# Changing a minibinder against an Hpt domain-containing protein

The surface covered by the binder was a mostly helical patch on an Hpt domain-containing protein from Micrococcales. Leucine, isoleucine and phenylalanine side chains gave it a hydrophobic character, while aspartates, glutamines and arginines offered polar and charged partners. All structures and binding effects below were computed, so they are plausible guesses rather than measurements.

Target sequence: MTAAPVLDTEALRRLGDDLGDAEILGGFLRRFLALLEQRIERLERSLTAHDHESWMDAVLSLKTSSAQAGARALSELAARVEKAAERPPSPSWTAWCTSTGRCEGLRLLRDVAAETARQLRLFLDQLRPAGPAT

Starting binder, 68 residues: SFLEELEKEVRSRAKKAGSKKMEERAEKFLALVKAVFGGEDKSESAREIKSVLEDLGSIFVNRILKKN

Co-folded model of the target and the binder:
Amino acid sequence: MTAAPVLDTEALRRLGDDLGDAEILGGFLRRFLALLEQRIERLERSLTAHDHESWMDAVLSLKTSSAQAGARALSELAARVEKAAERPPSPSWTAWCTSTGRCEGLRLLRDVAAETARQLRLFLDQLRPAGPAT
Amino acid sequence: SFLEELEKEVRSRAKKAGSKKMEERAEKFLALVKAVFGGEDKSESAREIKSVLEDLGSIFVNRILKKN
């Protein structure tokens, strides 16, 4: 079975056309990249703190922002991590981290986010306008 | 609050552009703004995000919504 693409470049091109300007699309994507590390850090902090509400808020934020930024693999992985972690937390580390898949999910999210960032930077380089004198 | 002010201005300007396409384009812009920047009003980057939204909003309104 094929995995979801890391970056849905066709959706991003359509989004740029819908917005009417590649510069606006680029601005959004650069900000998505800038916030991506902070979103992953929120997951890490909520994991360490055993904070279920913060974990669910953080994974939902990552899912929704990734979906809009064309980060298909990241969005789909975040959705699976969200679903696996819906059960209320247990006080034990093993149940909190391992049985709910939070530790493995976070590791996978970090890996996919890094590849997403790499591909987004390449996409942004190609998106750069020819530089009209404005 | 700044997001709400931006939404109001963008929708108003899209209606004045007089085209359903511009209203659709405005809604796509606003959906993207909410998805990417939503919930960041309390982050360490909140002031930078406000500045970015002001810049992107100005470009969208003045450059995109003025096009035929």

The binder met this surface mainly through its second and third helices, which laid nonpolar side chains over target Leu19, Ile24, Phe28 and Leu35. Each step altered the best design so far, called the template, and was judged against it.

## Step 1: Phe60Thr

Phe60Thr came out behind in the prediction. In the third helix, binder Phe60 had rested against target Ile24, whereas the threonine variant could not be placed reliably on the target. A short, partly polar side chain probably could not replace the broad hydrophobic face of the ring. The starting design remained the template.

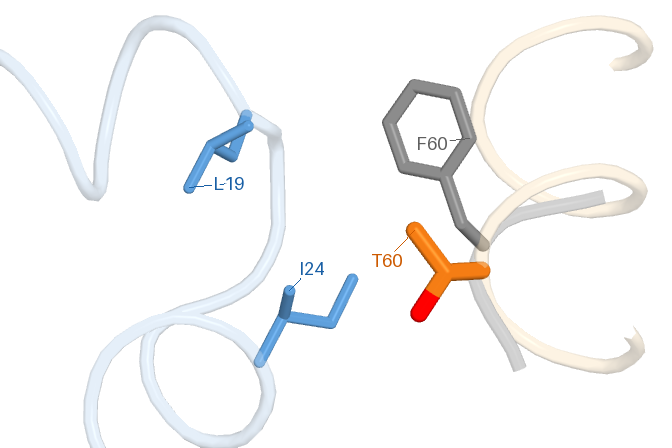
Phe60Thr is shown with the old side chain in gray, the new one in orange, and target Leu19 and Ile24 in blue. These views use one predicted model apiece and draw its polar contacts as dashes; the description keeps to bonds found in a majority of the models.

## Step 2: Ile49Asn

With Ile49Asn, predicted affinity rose sharply. Binder Ile49, also in the third helix, had lain against target Leu35, while asparagine instead formed a hydrogen bond to target Arg31. Binder Val36 gained contact with that arginine too. An amide oxygen is a good acceptor for a guanidinium group, which may explain why a polar residue suited this spot. The variant became the template.

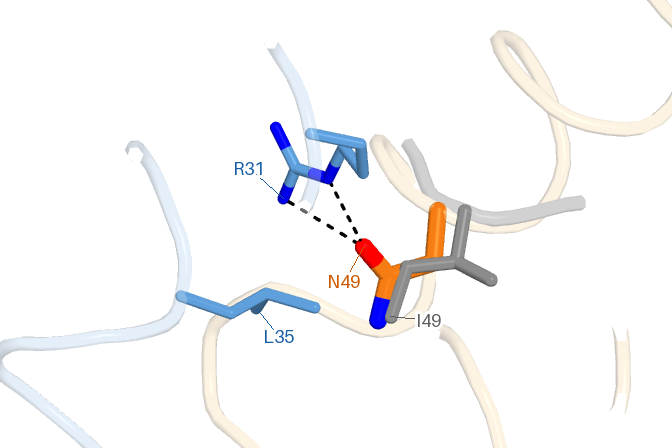
Ile49Asn is shown beside target Arg31 and Leu35.

## Step 3: Lys28Asn

Lys28Asn ranked worse. At this position in the binder's second helix, both lysine and asparagine touched target Asp18, but binder Arg25 lost its hydrogen bond to the backbone of that aspartate. Removing a long, positive side chain beside an acidic residue plausibly loosened this edge of the interface. Lysine was kept.

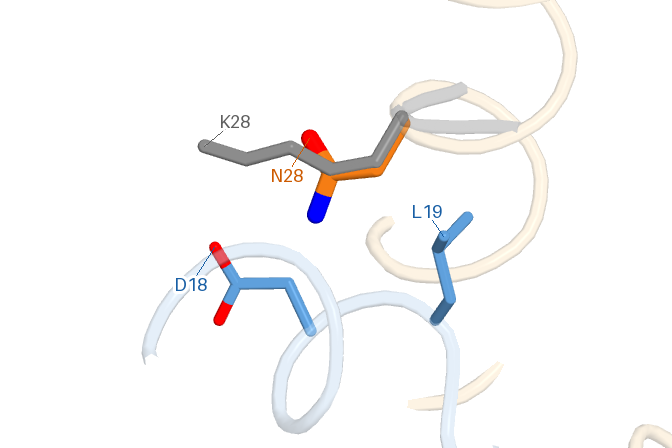
Lys28Asn is shown near target Asp18 and Leu19.

## Step 4: Asn49Tyr

Asn49Tyr sent computed binding far down. The hydrogen bond to target Arg31 disappeared, and tyrosine found no consistent partner. That arginine also lost its contact with binder Val36 and its salt bridge with binder Glu48. The asparagine, which stayed in the template, thus seemed to help hold the flexible arginine where other binder residues could reach it.

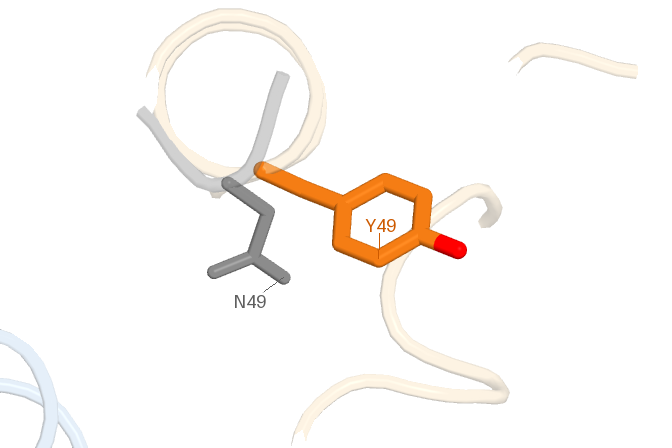
Asn49Tyr is shown with the old binder superimposed on the new pose and no target residue near enough to draw.

## Step 5: Arg63Trp

After Arg63Trp, the modelled interface deteriorated greatly. Late in the third helix, binder Arg63 had formed salt bridges with target Asp21 and Glu23. Tryptophan lay across target Gly20, Asp21 and Ile24 and hydrogen bonded to the glycine's backbone, but carried no charge to pair with the acids.

Farther away, target Arg31 lost its contacts with binder Val36, Glu48 and Asn49 and paired with binder Asp55 instead, while binder Phe37 gained contact with target Leu35. The new interactions apparently did not make up for those lost, and the change was dropped.

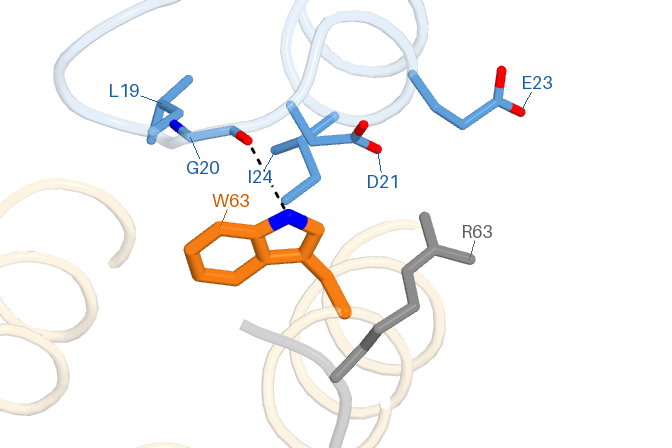
Arg63Trp is shown with target Leu19, Gly20, Asp21, Glu23 and Ile24.

## Step 6: Gly38Arg

Gly38Arg came out ahead in the prediction. In the loop between the second and third helices, binder Gly38 had only grazed target Arg39 and Ser61. The new arginine hydrogen bonded to both through its backbone. It also formed a salt bridge with target Asp57, made hydrogen bonds to that residue's backbone and to target Ser61, and lay along target Leu60, Ser61 and Thr64.

Arginine's long stem and charged tip probably suited this mixed patch, which glycine had no side chain to reach. Although binder Val36 lost contact with target Arg31, the change was carried forward.

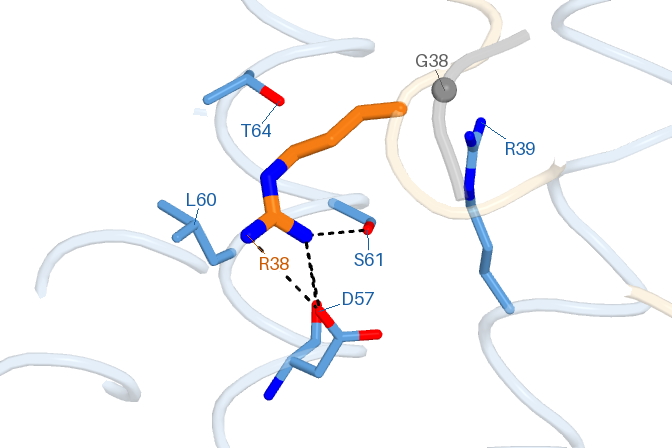
Gly38Arg is shown among target Arg39, Asp57, Leu60, Ser61 and Thr64.

## Step 7: Val33Phe/Arg38Met/Asn49Trp

Val33Phe/Arg38Met/Asn49Trp ranked far worse. Binder Phe33, in the second helix, touched target Phe28 as valine had. Binder Met38 kept the backbone hydrogen bonds to target Arg39 and Ser61 and still met target Leu60 and Thr64, but lost arginine's polar side-chain interactions. Binder Trp49 exchanged the hydrogen bond to target Arg31 for packing against target Arg31, Ala34 and Leu35.

Binder Val36 also parted from target Phe32, and binder Phe37 from target Phe28 and Arg31. Lost polar bonds were a plausible cause, but the three changes could not be judged separately. None was kept.

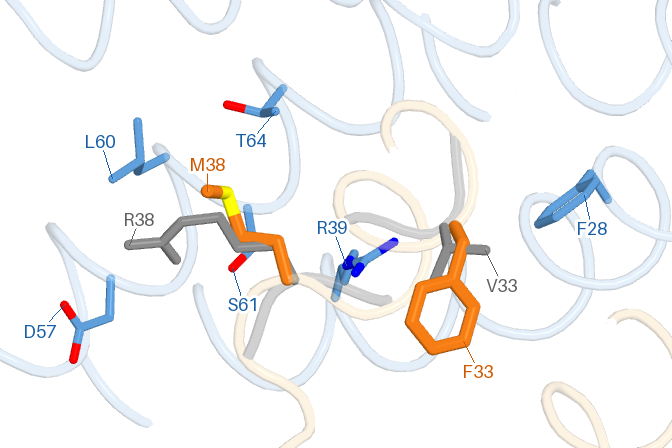
Arg38Met and Val33Phe are shown with target Phe28, Arg39, Asp57, Leu60, Ser61 and Thr64.

## Step 8: Arg38Gly/Asn49Ile/Ile59Leu

With Arg38Gly/Asn49Ile/Ile59Leu, predicted affinity fell steeply. Two changes restored starting residues: binder Gly38 made no lasting contact, and binder Ile49 merely brushed target Leu35. In the third helix, binder Leu59 met target Ile24 just as isoleucine had.

Contacts along the second helix shifted as well. Binder Leu32 and Val36 gained partners, but binder Phe29 and Val33 left target Phe28, and binder Arg25 lost its bond to target Asp18. Undoing two earlier gains probably accounted for the fall, leaving the effect of Ile59Leu unknown. The template stood.

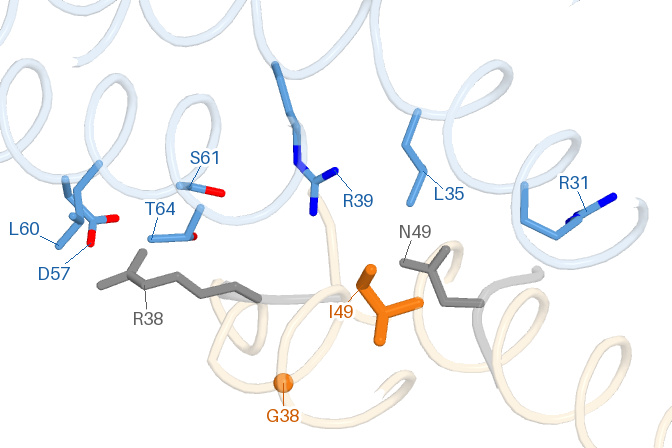
Arg38Gly and Asn49Ile are shown with target residues including Arg31, Leu35, Asp57 and Ser61.

## Step 9: Leu56Lys

Leu56Lys finished far behind in the prediction. In the third helix, binder Leu56 had covered target Gly27 and Phe28, and with lysine no dependable bound arrangement emerged. Burying a charge against a nonpolar surface is costly, which was a likely reason. Leucine stayed.

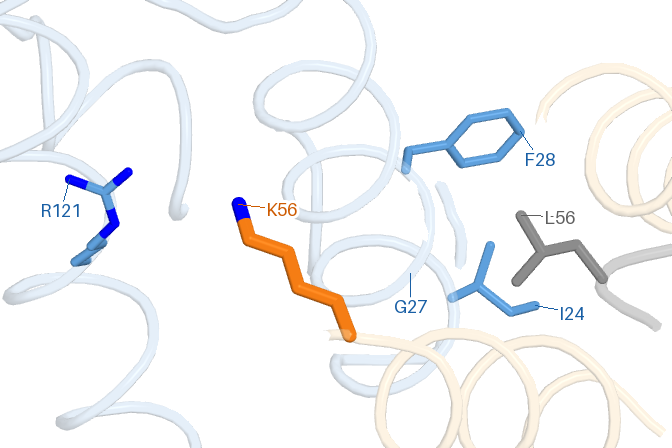
Leu56Lys is overlaid on the earlier design's pose, with target Ile24, Gly27, Phe28 and Arg121.

## Step 10: Phe29Gln

Computed binding went down heavily with Phe29Gln. Binder Phe29, in the second helix, had nestled among target Leu19, Ile24 and Phe28. The glutamine variant's position on the target was uncertain, so its contacts could not be read. A polar amide was presumably a poor match for this hydrophobic cluster, and the change was discarded.

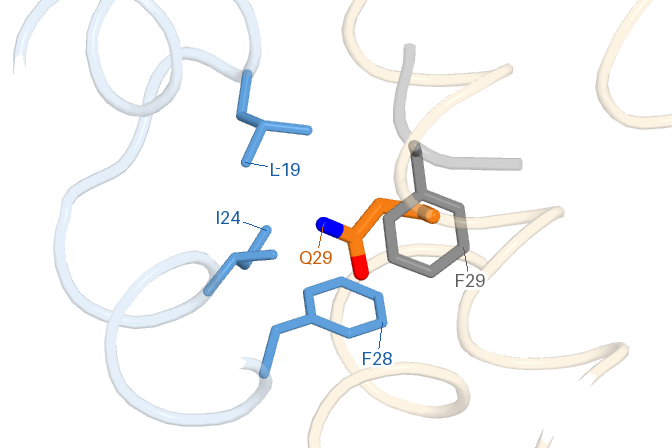
Phe29Gln is overlaid on the earlier design's pose, beside target Leu19, Ile24 and Phe28.

## Step 11: Leu56Phe

Leu56Phe ranked much worse than the template. The ring still touched target Gly27 and Phe28, but binder Val36 lost contact with target Phe28. Together with the lysine result, this suggested that binder position 56 needed a particular size and shape as well as hydrophobicity. Leucine was again retained.

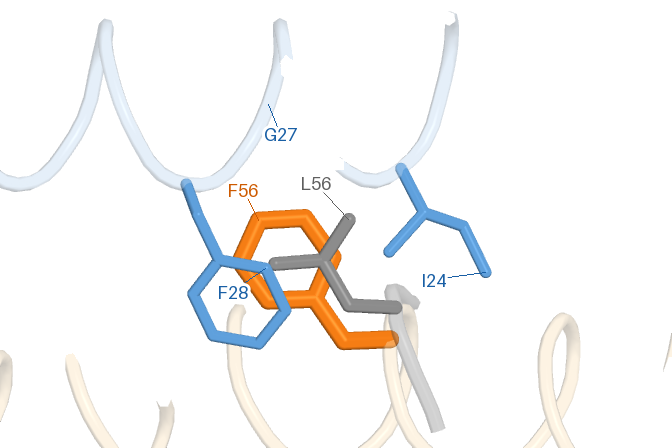
Leu56Phe is shown against target Ile24, Gly27 and Phe28.

## Step 12: Phe37Tyr

Phe37Tyr brought a large fall in predicted affinity. At the end of the binder's second helix, either ring lay against target Phe28 and Arg31. The two differ only by a hydroxyl group, and the contacts did not explain the loss. The template was unchanged.

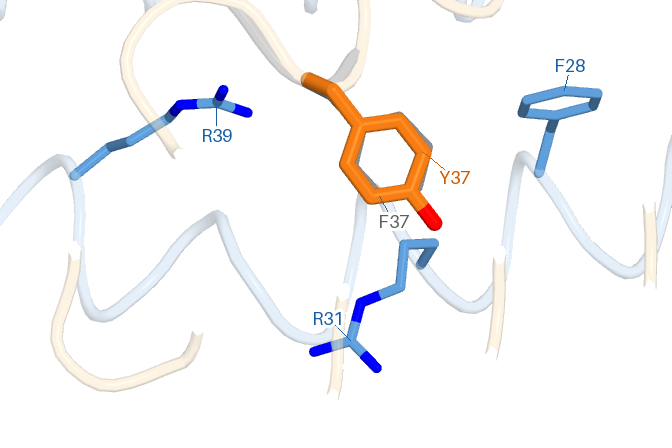
Phe37Tyr is shown with target Phe28, Arg31 and Arg39.

## Step 13: Val36Leu/Phe37Asn/Ile64Val

The modelled interface improved with Val36Leu/Phe37Asn/Ile64Val. In the second helix, binder Leu36 kept valine's contacts with target Phe28 and Phe32 and its backbone hydrogen bond to target Arg39, and also reached target Arg31 and Leu35. Binder Asn37 gave up the ring's packing and only skimmed target Arg39. Near the end of the third helix, binder Val64 touched target Asp21 as isoleucine had.

Elsewhere, binder Arg25 gained a hydrogen bond to the backbone of target Asp17, and binder Lys28 and Leu32 reached target Leu15 and Leu19, respectively. The longer leucine may have taken over the departed ring's role, but no variant isolated that effect. All three changes entered the template.

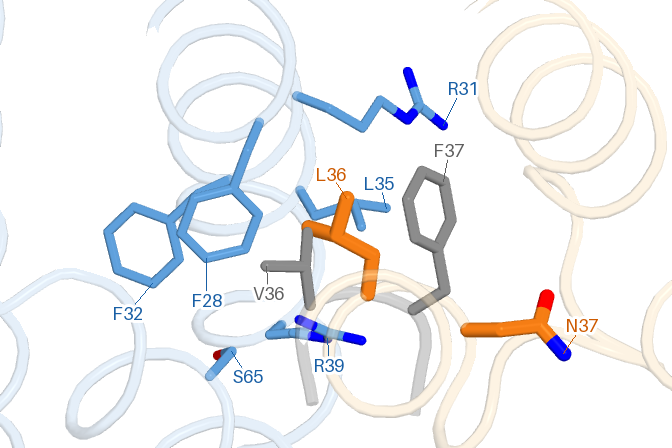
Val36Leu and Phe37Asn are shown with target Phe28, Arg31, Phe32, Leu35, Arg39 and Ser65.

## Step 14: Leu36Tyr

Leu36Tyr drove computed binding sharply down. Tyrosine retained the contacts with target Phe28, Phe32 and Arg39, but missed target Arg31 and Leu35. Binder Ala35 also left target Ser65, and binder Asn49 no longer packed against target Arg31. The rigid ring probably fitted this site less well than a branched aliphatic chain, and leucine was kept.

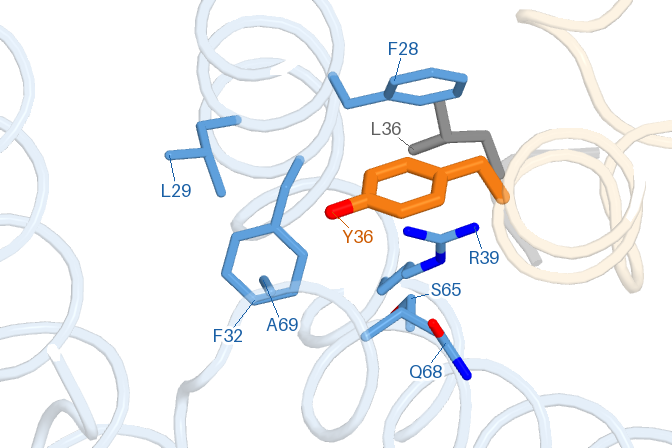
Leu36Tyr is shown among target residues including Phe28, Phe32, Arg39, Ser65 and Gln68.

## Step 15: Asn49Gly

Predicted affinity fell with Asn49Gly. Asparagine had both hydrogen bonded to and leaned on target Arg31, which glycine hardly reached. Binder Ser45 picked up a hydrogen bond to that arginine, and binder Lys67 one to the backbone of target Gly20. Meanwhile, binder Arg25 lost its packing with target Leu19 and Gly20, and binder Ala35 with target Ser65.

The loss was milder than with tyrosine on an earlier template, perhaps because glycine left room for the serine to compensate in part. Asparagine stayed.

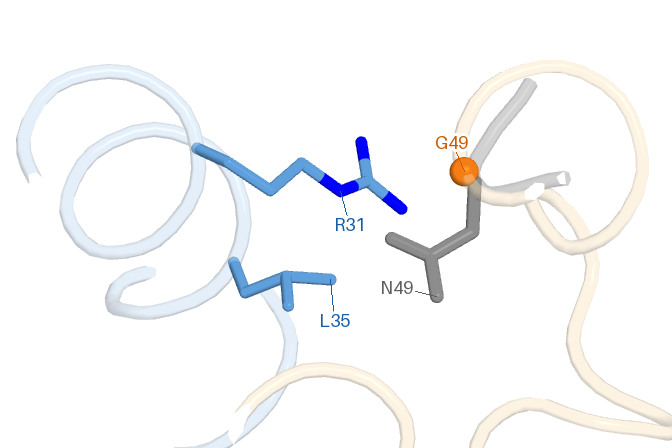
Asn49Gly is shown near target Arg31 and Leu35.

## Step 16: Lys28Glu/Phe29Tyr/Glu40Trp

Lys28Glu/Phe29Tyr/Glu40Trp came out far behind in the prediction. In the template, binder Lys28 had touched target Leu15, Asp18 and Leu19, and binder Phe29 had met target Ile24. Binder Glu40, in the loop, had rested on target Leu35 and formed salt bridges with target Arg39 and Arg42.

The variant had no trustworthy placement on the target. Repulsion from target Asp18, a hydroxyl on a hydrophobic patch and the removal of salt bridges could each have contributed, but their effects were not separable. The changes were not adopted.

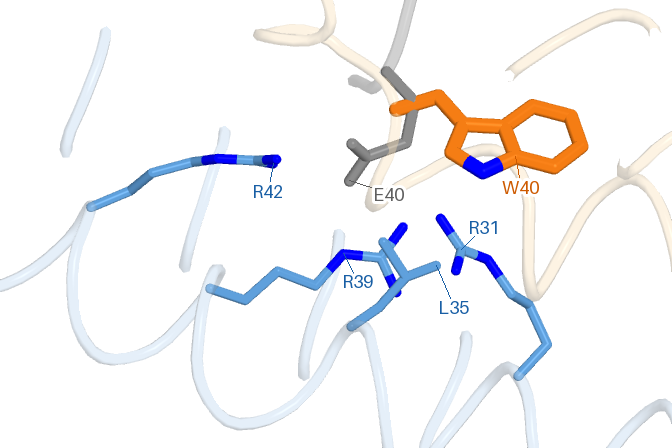
Glu40Trp is overlaid on the earlier design's pose, with target Arg31, Leu35, Arg39 and Arg42.

## The resulting design

The best design was the template from step 13, carrying Val36Leu/Phe37Asn/Gly38Arg/Ile49Asn/Ile64Val. It ranked far better than the start, and its interface was predicted with confidence.

Final sequence: SFLEELEKEVRSRAKKAGSKKMEERAEKFLALVKALNRGEDKSESARENKSVLEDLGSIFVNRVLKKN

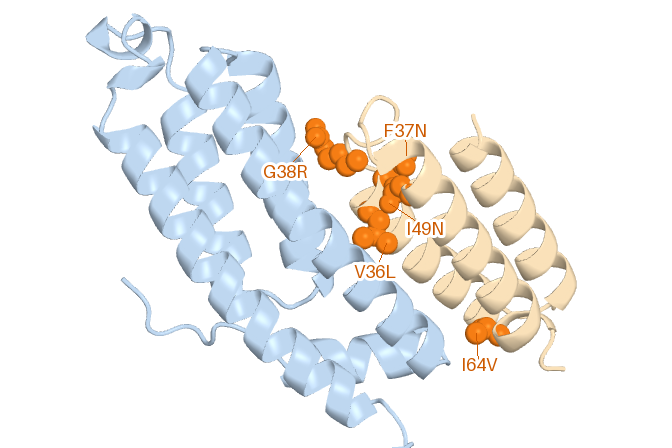
The whole final complex is shown with the target in pale blue, the binder in pale orange, and side chains that differ from the start as orange spheres.

## What the predictions favored against this target

The predictions favored a closely fitted hydrophobic center, with binder Phe29, Leu32, Leu36, Leu56 and Phe60 covering the surface around target Ile24, Gly27 and Phe28. Polar or charged replacements at binder positions 29, 56 and 60 were disfavored. So was extra bulk, as in Leu36Tyr, Phe37Tyr and Leu56Phe. Binder Leu36, Asn37 and Val64 improved on their starting residues as a set, with their individual shares unknown.

Around that center, the predictions favored matched polar partners. The clearest were asparagine at binder position 49, facing target Arg31, and arginine at binder position 38, reaching target Asp57 and Ser61. Positive side chains were also preferred at binder position 28, beside target Asp18, and position 63, beside target Asp21 and Glu23. Binder Glu40 complemented target Arg39 and Arg42, although it was never changed alone. Along this polar rim, the move to avoid was trading a hydrogen bond or salt bridge for a large aromatic ring, since every variant that did so had much lower predicted affinity.